Interviewer: The target is antibiotic biosynthesis monooxygenase from an unclassified Streptomyces.

Target sequence: MPVTVVARWVAGEGHGDTIEKLLADITERSLAEPGCLAYSGYRAAGSDLEFVLIEEYADAGALERHQASDHYRDLVLGEVVPLLAERHVGRYTALRAA

Starting minibinder: YAFIRDPKAAKRKIKIIKEFLDREEKKASEEQLELVKKAKEAQKEVAKLFEKYVKSGSEEDKKALEKALDVLFELMRKYLQ

Modelled complex:
């Protein structure tokens, strides 16, 4: 069963552009993972610090491998997360079977 | 861990993680406080092993540092769930 992840990141003041650049690199590397079916980042129209990520993985194992990847650890945990003021992550299953 | 090959970048990343964990400890719930303290101990070990690897350049020290980074990032991942 595919797993959808929706994340909301709110950058600390002054870090919005840095997070956008990091997210571009993270997106490219995530899409190269065999089990990553979709990875899209969005910057909020009403706030230059707020981002939404919509991700899709082939199954729970693919999500687990994503979170164990070098780019997740290096870029997400090692660079983005320390710069965030808020972080909210939800995990979802599509209501329509593939 | 490509960043460990650039000593300046690695030292910076290890420092910002320390600062992040210090801030999180001050606001962590009782339930999460043990995870943050474990992550802080793991960050200290990473810092120590990084300095050792920088001096030696040896594959053995590189592997020890990489294992310490695995521990640190897994603890951070669990804390952030």
């Amino acid at each position: 069963m595919p797993v959808t992840v929706v994340a909301r990141w709110v950058a600390g003041e002054g870090h919005g552009d840095t997070i956008e650049k990091l997210l571009a690199d993270i997106t490219e590397r995530s899409l190269a993972e065999p089990g990553c079916l979709a990875y899209s980042g969005y910057r909020a129209a009403g706030s230059d610090l707020e981002f939404v990520l919509i991700e899709e993985y082939a199954d729970a194992g693919a999500l687990e491998r994503h979170q164990a990847s070098d780019h997740y650890r290096d870029l997400v945990l090692g660079e983005v997360v320390p710069l965030l003021a808020e972080r909210h992550v939800g995990r979802y299953t599509a209501l329509r079977a593939a | 861990y490509a960043f460990i090959r650039d000593p300046k970048a690695a030292k910076r990343k290890i420092k910002i993680i320390k600062e992040f964990l210090d801030r999180e400890e001050k606001k962590a719930s009782e339930e999460q406080l043990e995870l943050v303290k474990k992550a802080k101990e793991a960050q200290k070990e990473v810092a120590k092993l990084f300095e050792k690897y920088v001096k030696s350049g040896s594959e053995e020290d590189k592997k020890a540092l990489e294992k310490a980074l695995d521990v640190l990032f897994e603890l951070m991942r669990k804390y952030l769930q």

All structures and binding effects discussed here are computed, not measured. What does L80F, in the binder's third helix, do?

Designer: It ranks lower than the starting design, which remains the parent. Leucine touches target V81, and its backbone hydrogen-bonds to target R87. Phenylalanine lies against both but loses that bond, so the extra bulk may disturb the backbone's position.

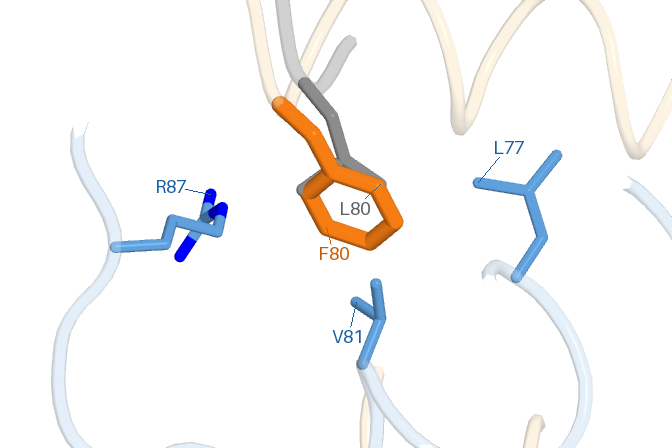
L80F near target L77, V81 and R87, with the old side chain gray, the new one orange and target residues blue. Throughout, dashed lines are the polar contacts of just the one model drawn; the text follows the consensus of the predictions, so the two can differ.

Interviewer: And K13L, in the first helix?

Designer: The calculation strongly disfavors it. The lysine forms salt bridges with target D74 and E79, hydrogen-bonds to the D74 backbone and touches G78. Leucine has no charge to offer this acidic patch, and the design cannot be placed reliably on the target.

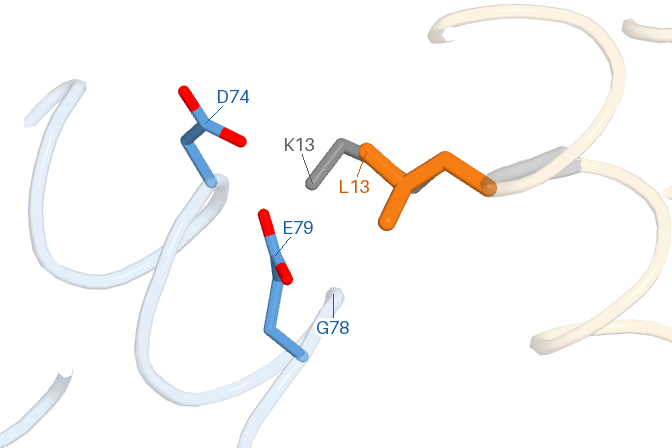
K13L laid onto the parent's pose, with target D74, G78 and E79.

Interviewer: What about R23V, further along that helix?

Designer: It comes out far behind in the prediction. Arginine donates a hydrogen bond to the backbone of target P82, which valine's side chain cannot do. No dependable binding arrangement emerges.

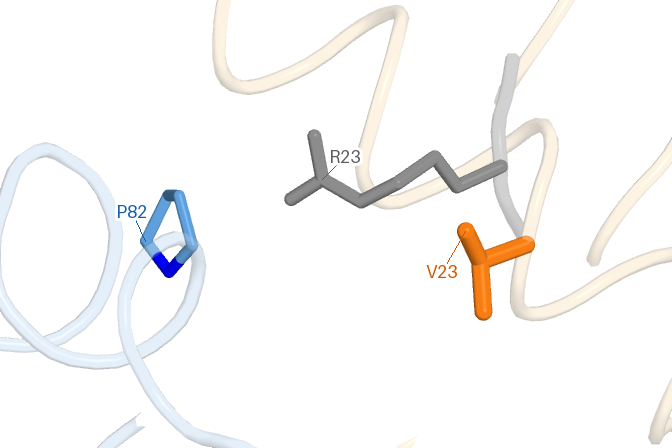
R23V beside target P82.

Interviewer: How does R23A compare with the parent?

Designer: It ranks lower, though by less than valine, and its placement is also uncertain. Both mutations remove the donor to target P82. Alanine suits a helix better than valine, which might explain the smaller penalty.

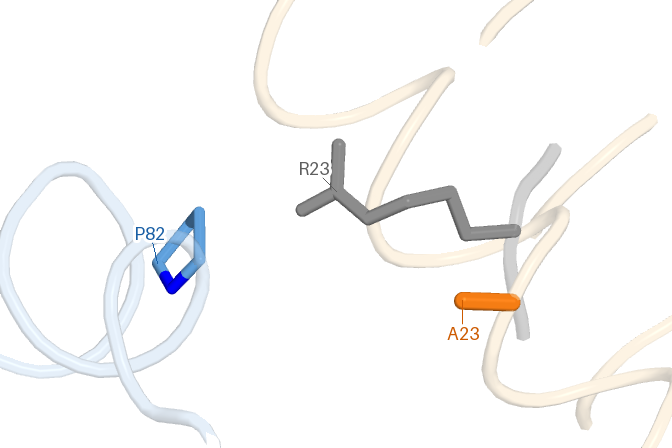
R23A beside target P82.

Interviewer: What happens with R77F, in the third helix?

Designer: The predicted effect is positive, and this design becomes the parent. Arginine only grazes target Q67 and L77, whereas phenylalanine settles against target Q67 and Y72. The ring probably buries more surface, outweighing the loss of binder K13's hydrogen bond to the target D74 backbone.

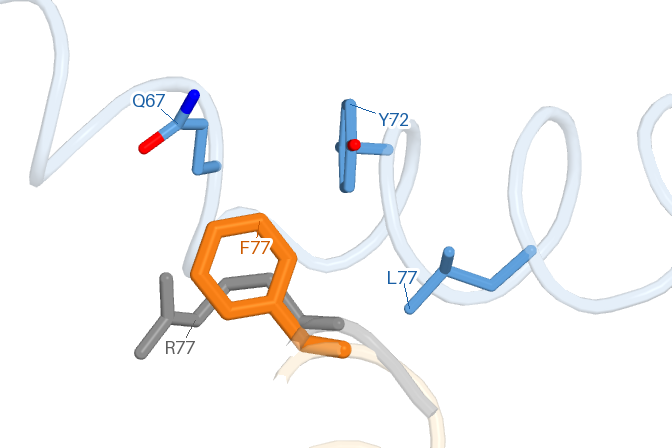
R77F with target Q67, Y72 and L77.

Interviewer: How does I17K fare in the first helix?

Designer: It ranks about level, so the parent stays. Both side chains rest against target G78. Lysine's hydrocarbon stem can presumably stand in for isoleucine there.

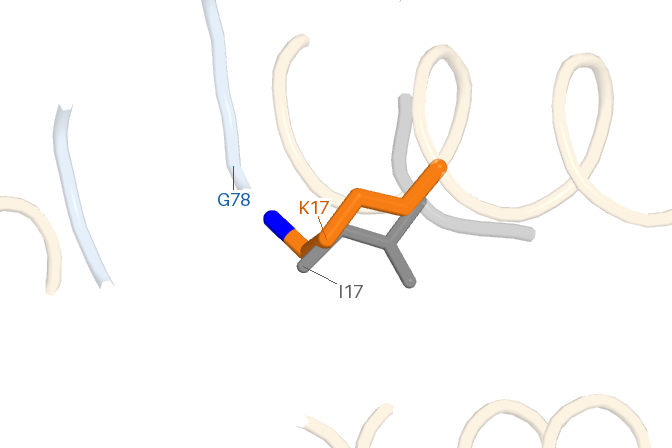
I17K beside target G78.

Interviewer: And F20I, one turn along?

Designer: That ranks far lower. Phenylalanine covers target V81 and P82, a nonpolar patch, and with isoleucine the prediction finds no convincing placement. Being hydrophobic seems insufficient here; reach or a flat face may matter too.

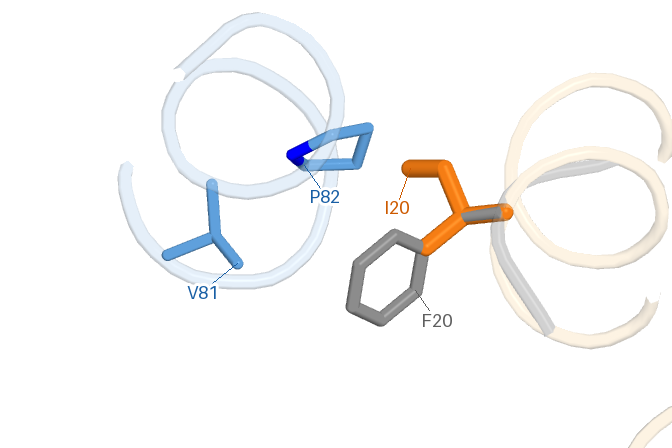
F20I laid onto the parent's pose, with target V81 and P82.

Interviewer: What does F20E do?

Designer: Its predicted effect is strongly negative, again with no reliable placement. Glutamate removes the ring and would bring a charge up to target V81 and P82, whose side chains cannot compensate for the water it would shed.

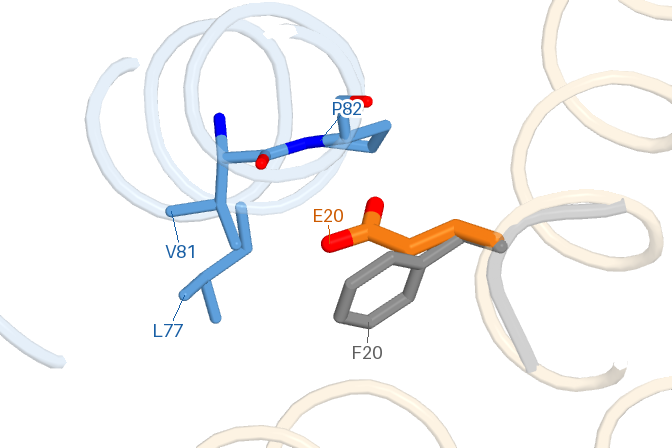
F20E laid onto the parent's pose, with target L77, V81 and P82.

Interviewer: What about R12L, in the same helix?

Designer: The ranking hardly moves, and the mutation is not kept. Arginine's salt bridge with target E79 disappears, and leucine makes no lasting contact. Meanwhile binder Y1 touches target D74, and binder A2's backbone hydrogen-bonds to it. Either these compensate or the bridge contributes little.

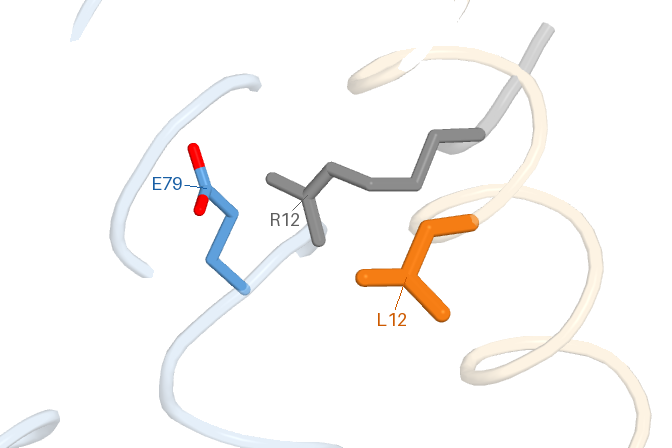
R12L beside target E79.

Interviewer: How does F73Q do in the binder's third helix?

Designer: It is heavily disfavored by the calculation. Phenylalanine lies against target R73 and L77. Glutamine still touches that arginine and hydrogen-bonds to its backbone, but leaves the leucine. Binder L80 gains contact with target R87, while binder Y1 stops resting on target R73 and binder K13 loses its bridge to target D74. The new hydrogen bond seems a poor trade for nonpolar contact with target L77.

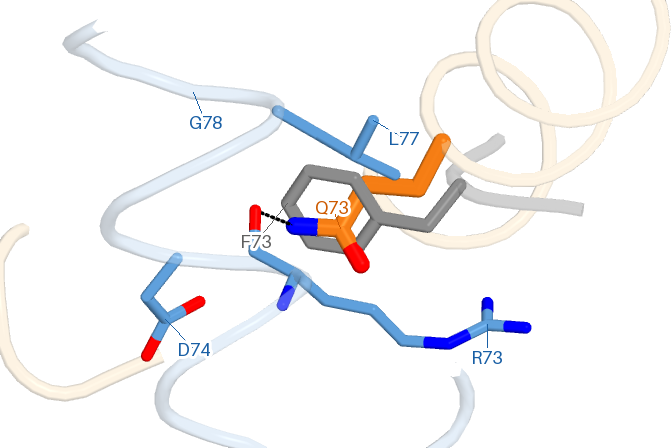
F73Q with target R73, D74, L77 and G78.

Interviewer: What does K13L do now that the parent carries R77F?

Designer: It again ranks far lower. This time leucine can be placed, against target G78 and E79, and binder A2's backbone hydrogen-bonds to target D74. But the lysine's salt bridges to D74 and E79 are gone, which suggests that filling the space cannot replace the charge.

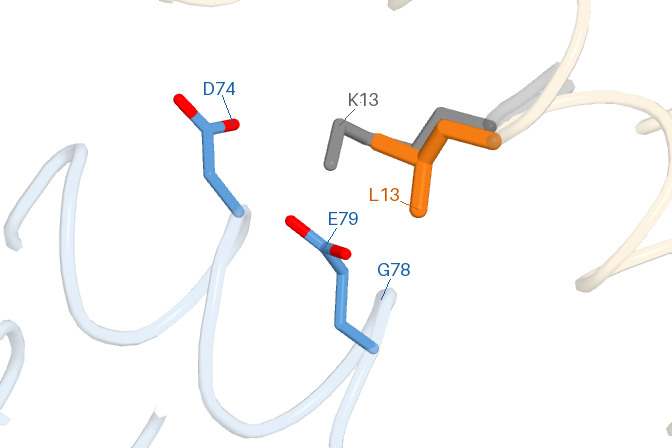
K13L with target D74, G78 and E79.

Interviewer: And F20V?

Designer: The design falls far behind in the prediction, with no trustworthy placement. Valine is even smaller than isoleucine and probably cannot cover target V81 and P82 as the ring does.

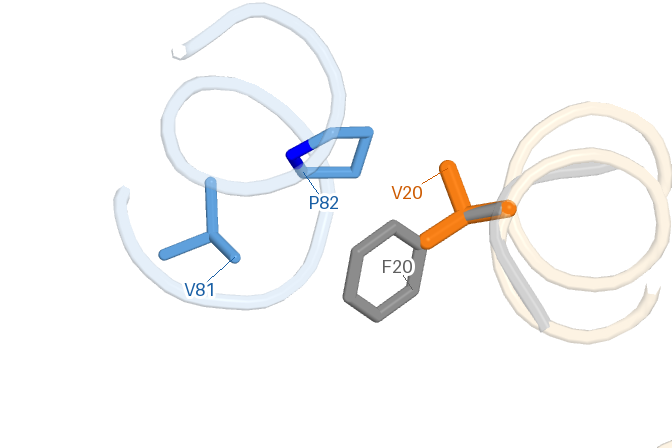
F20V laid onto the parent's pose, with target V81 and P82.

Interviewer: And F20W?

Designer: The calculation favors it, so the new parent carries both R77F and F20W. Tryptophan meets the same target residues, V81 and P82, and its broader ring plausibly covers them more fully. Binder K13 also regains its hydrogen bond to the target D74 backbone.

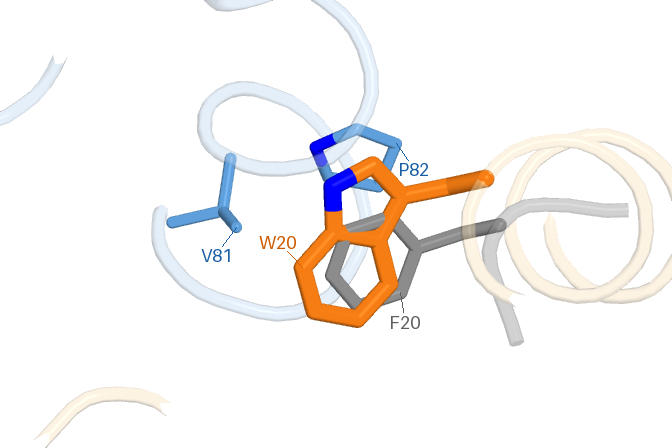
F20W with target V81 and P82.

Interviewer: What is the effect of K13Q?

Designer: The predicted effect is negative. Glutamine keeps contact with target G78 and E79 and hydrogen-bonds to the backbone of G78 instead of D74. Lysine's salt bridges vanish, and binder F3 leaves target D74. A neutral polar group appears to replace the positive charge only partly.

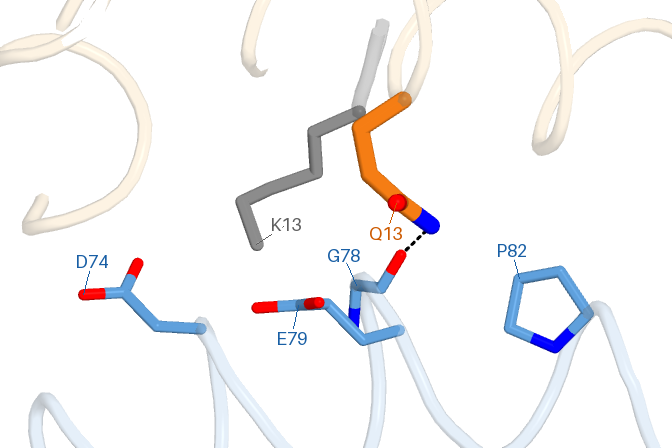
K13Q with target D74, G78, E79 and P82.

Interviewer: What about F73T on the binder?

Designer: It comes out roughly even, and the parent is unchanged. Threonine keeps contact with both target R73 and L77, perhaps helped by its methyl group, whereas glutamine loses L77. Around target D74, binder Y1 and A2 gain contacts while F3 and K13 lose theirs. A ring is apparently not essential at this position.

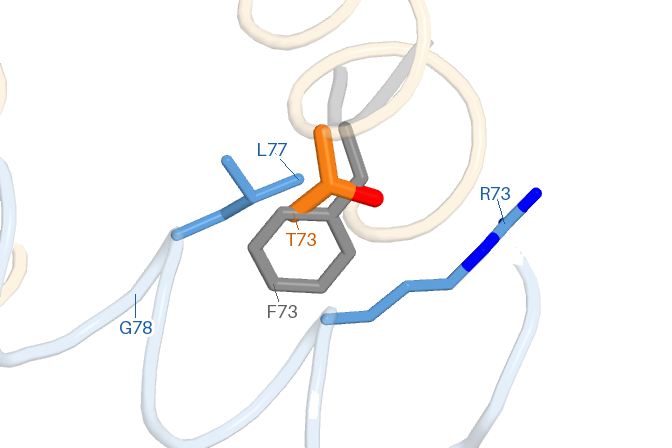
F73T with target R73, L77 and G78.

Interviewer: How does W20Y fare?

Designer: The predicted effect is about neutral, so tryptophan stays. Tyrosine also lies over target V81 and P82, although binder K13 loses its hydrogen bond to the target D74 backbone. That fits a preference for an aromatic ring at binder position 20.

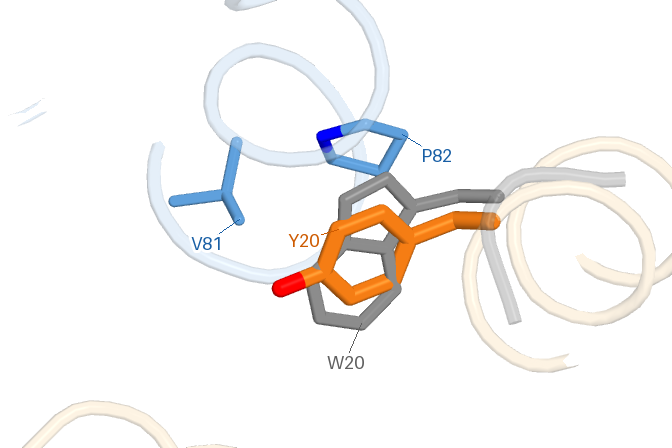
W20Y with target V81 and P82.

Interviewer: What does Y1H do, in the binder's opening loop?

Designer: It ranks far higher and becomes the parent. Tyrosine touches and hydrogen-bonds to target R73, while histidine does both with target D74 instead. Binder A2's backbone also bonds to that aspartate, binder F3 reaches target G78, and binder I16 meets target L83. Binder K13 gives up its contacts with target D74 and G78. Histidine is a compact donor that suits a carboxylate, and it may let the loop seat better, though the gain cannot be assigned to any one contact.

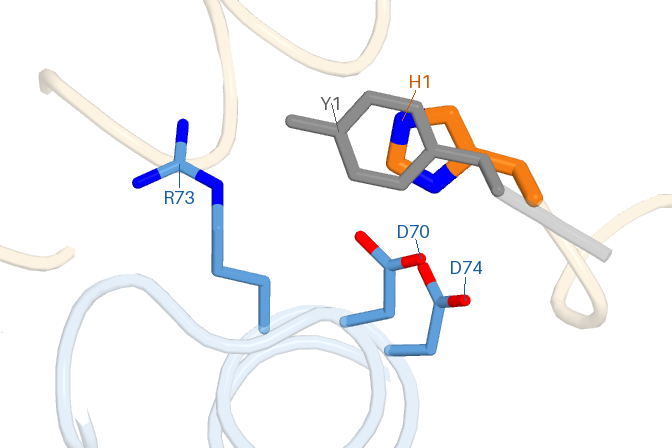
Y1H with target D70, R73 and D74.

Interviewer: And F73Y on the binder?

Designer: It comes out behind in the prediction and is not kept. Phenylalanine now touches target R73, D74, L77 and G78. Tyrosine swaps the D74 contact for a hydrogen bond, and binder D70 gains a salt bridge with target R73. However, binder A2 loses its bond to target D74, and binder F3 leaves target D74 and G78. The added hydroxyl may compete with the loop for that aspartate.

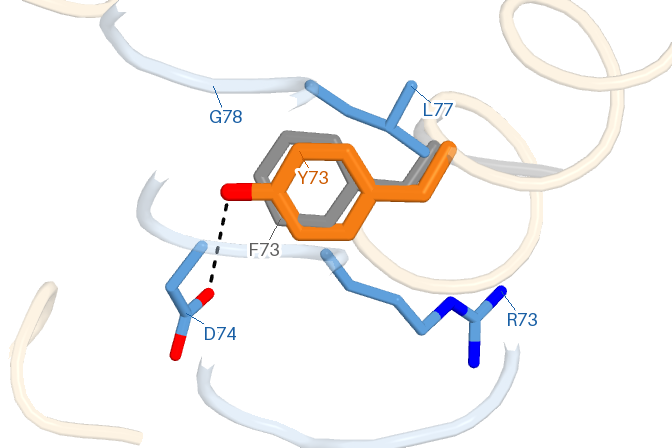
F73Y with target R73, D74, L77 and G78.

Interviewer: Which design is best overall?

Designer: The one combining R77F, F20W and Y1H. It ranks far higher than the start, and its interface is predicted with confidence.

Final sequence: HAFIRDPKAAKRKIKIIKEWLDREEKKASEEQLELVKKAKEAQKEVAKLFEKYVKSGSEEDKKALEKALDVLFELMFKYLQ

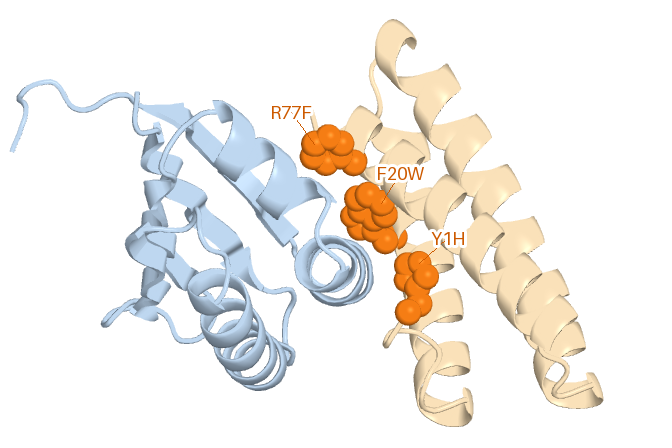
The final complex, with the target pale blue, the binder pale orange and the side chains that differ from the start as orange spheres.

Interviewer: What does this target want from a binder?

Designer: The predictions favor aromatic cover at two sites: binder position 20 over target V81 and P82, with tryptophan or tyrosine, and phenylalanine at binder position 77 against target Q67 and Y72. Binder position 73 does best keeping contact with target L77, as phenylalanine and threonine do, and leucine is preferred to phenylalanine at binder position 80.

Among the polar contacts, they favor histidine at binder position 1, with the loop seated on target D74, and arginine at 23, reaching the target P82 backbone. Lysine is favored at binder position 13, where it ends up paired with target E79, though its replacements all precede Y1H. Binder positions 12 and 17 look more tolerant.

The calculations argue against short branched or acidic side chains at binder position 20, removing the charge at 13, and shortening 23. They also disfavor glutamine or tyrosine at binder position 73, where a new hydrogen bond comes at the expense of existing contacts.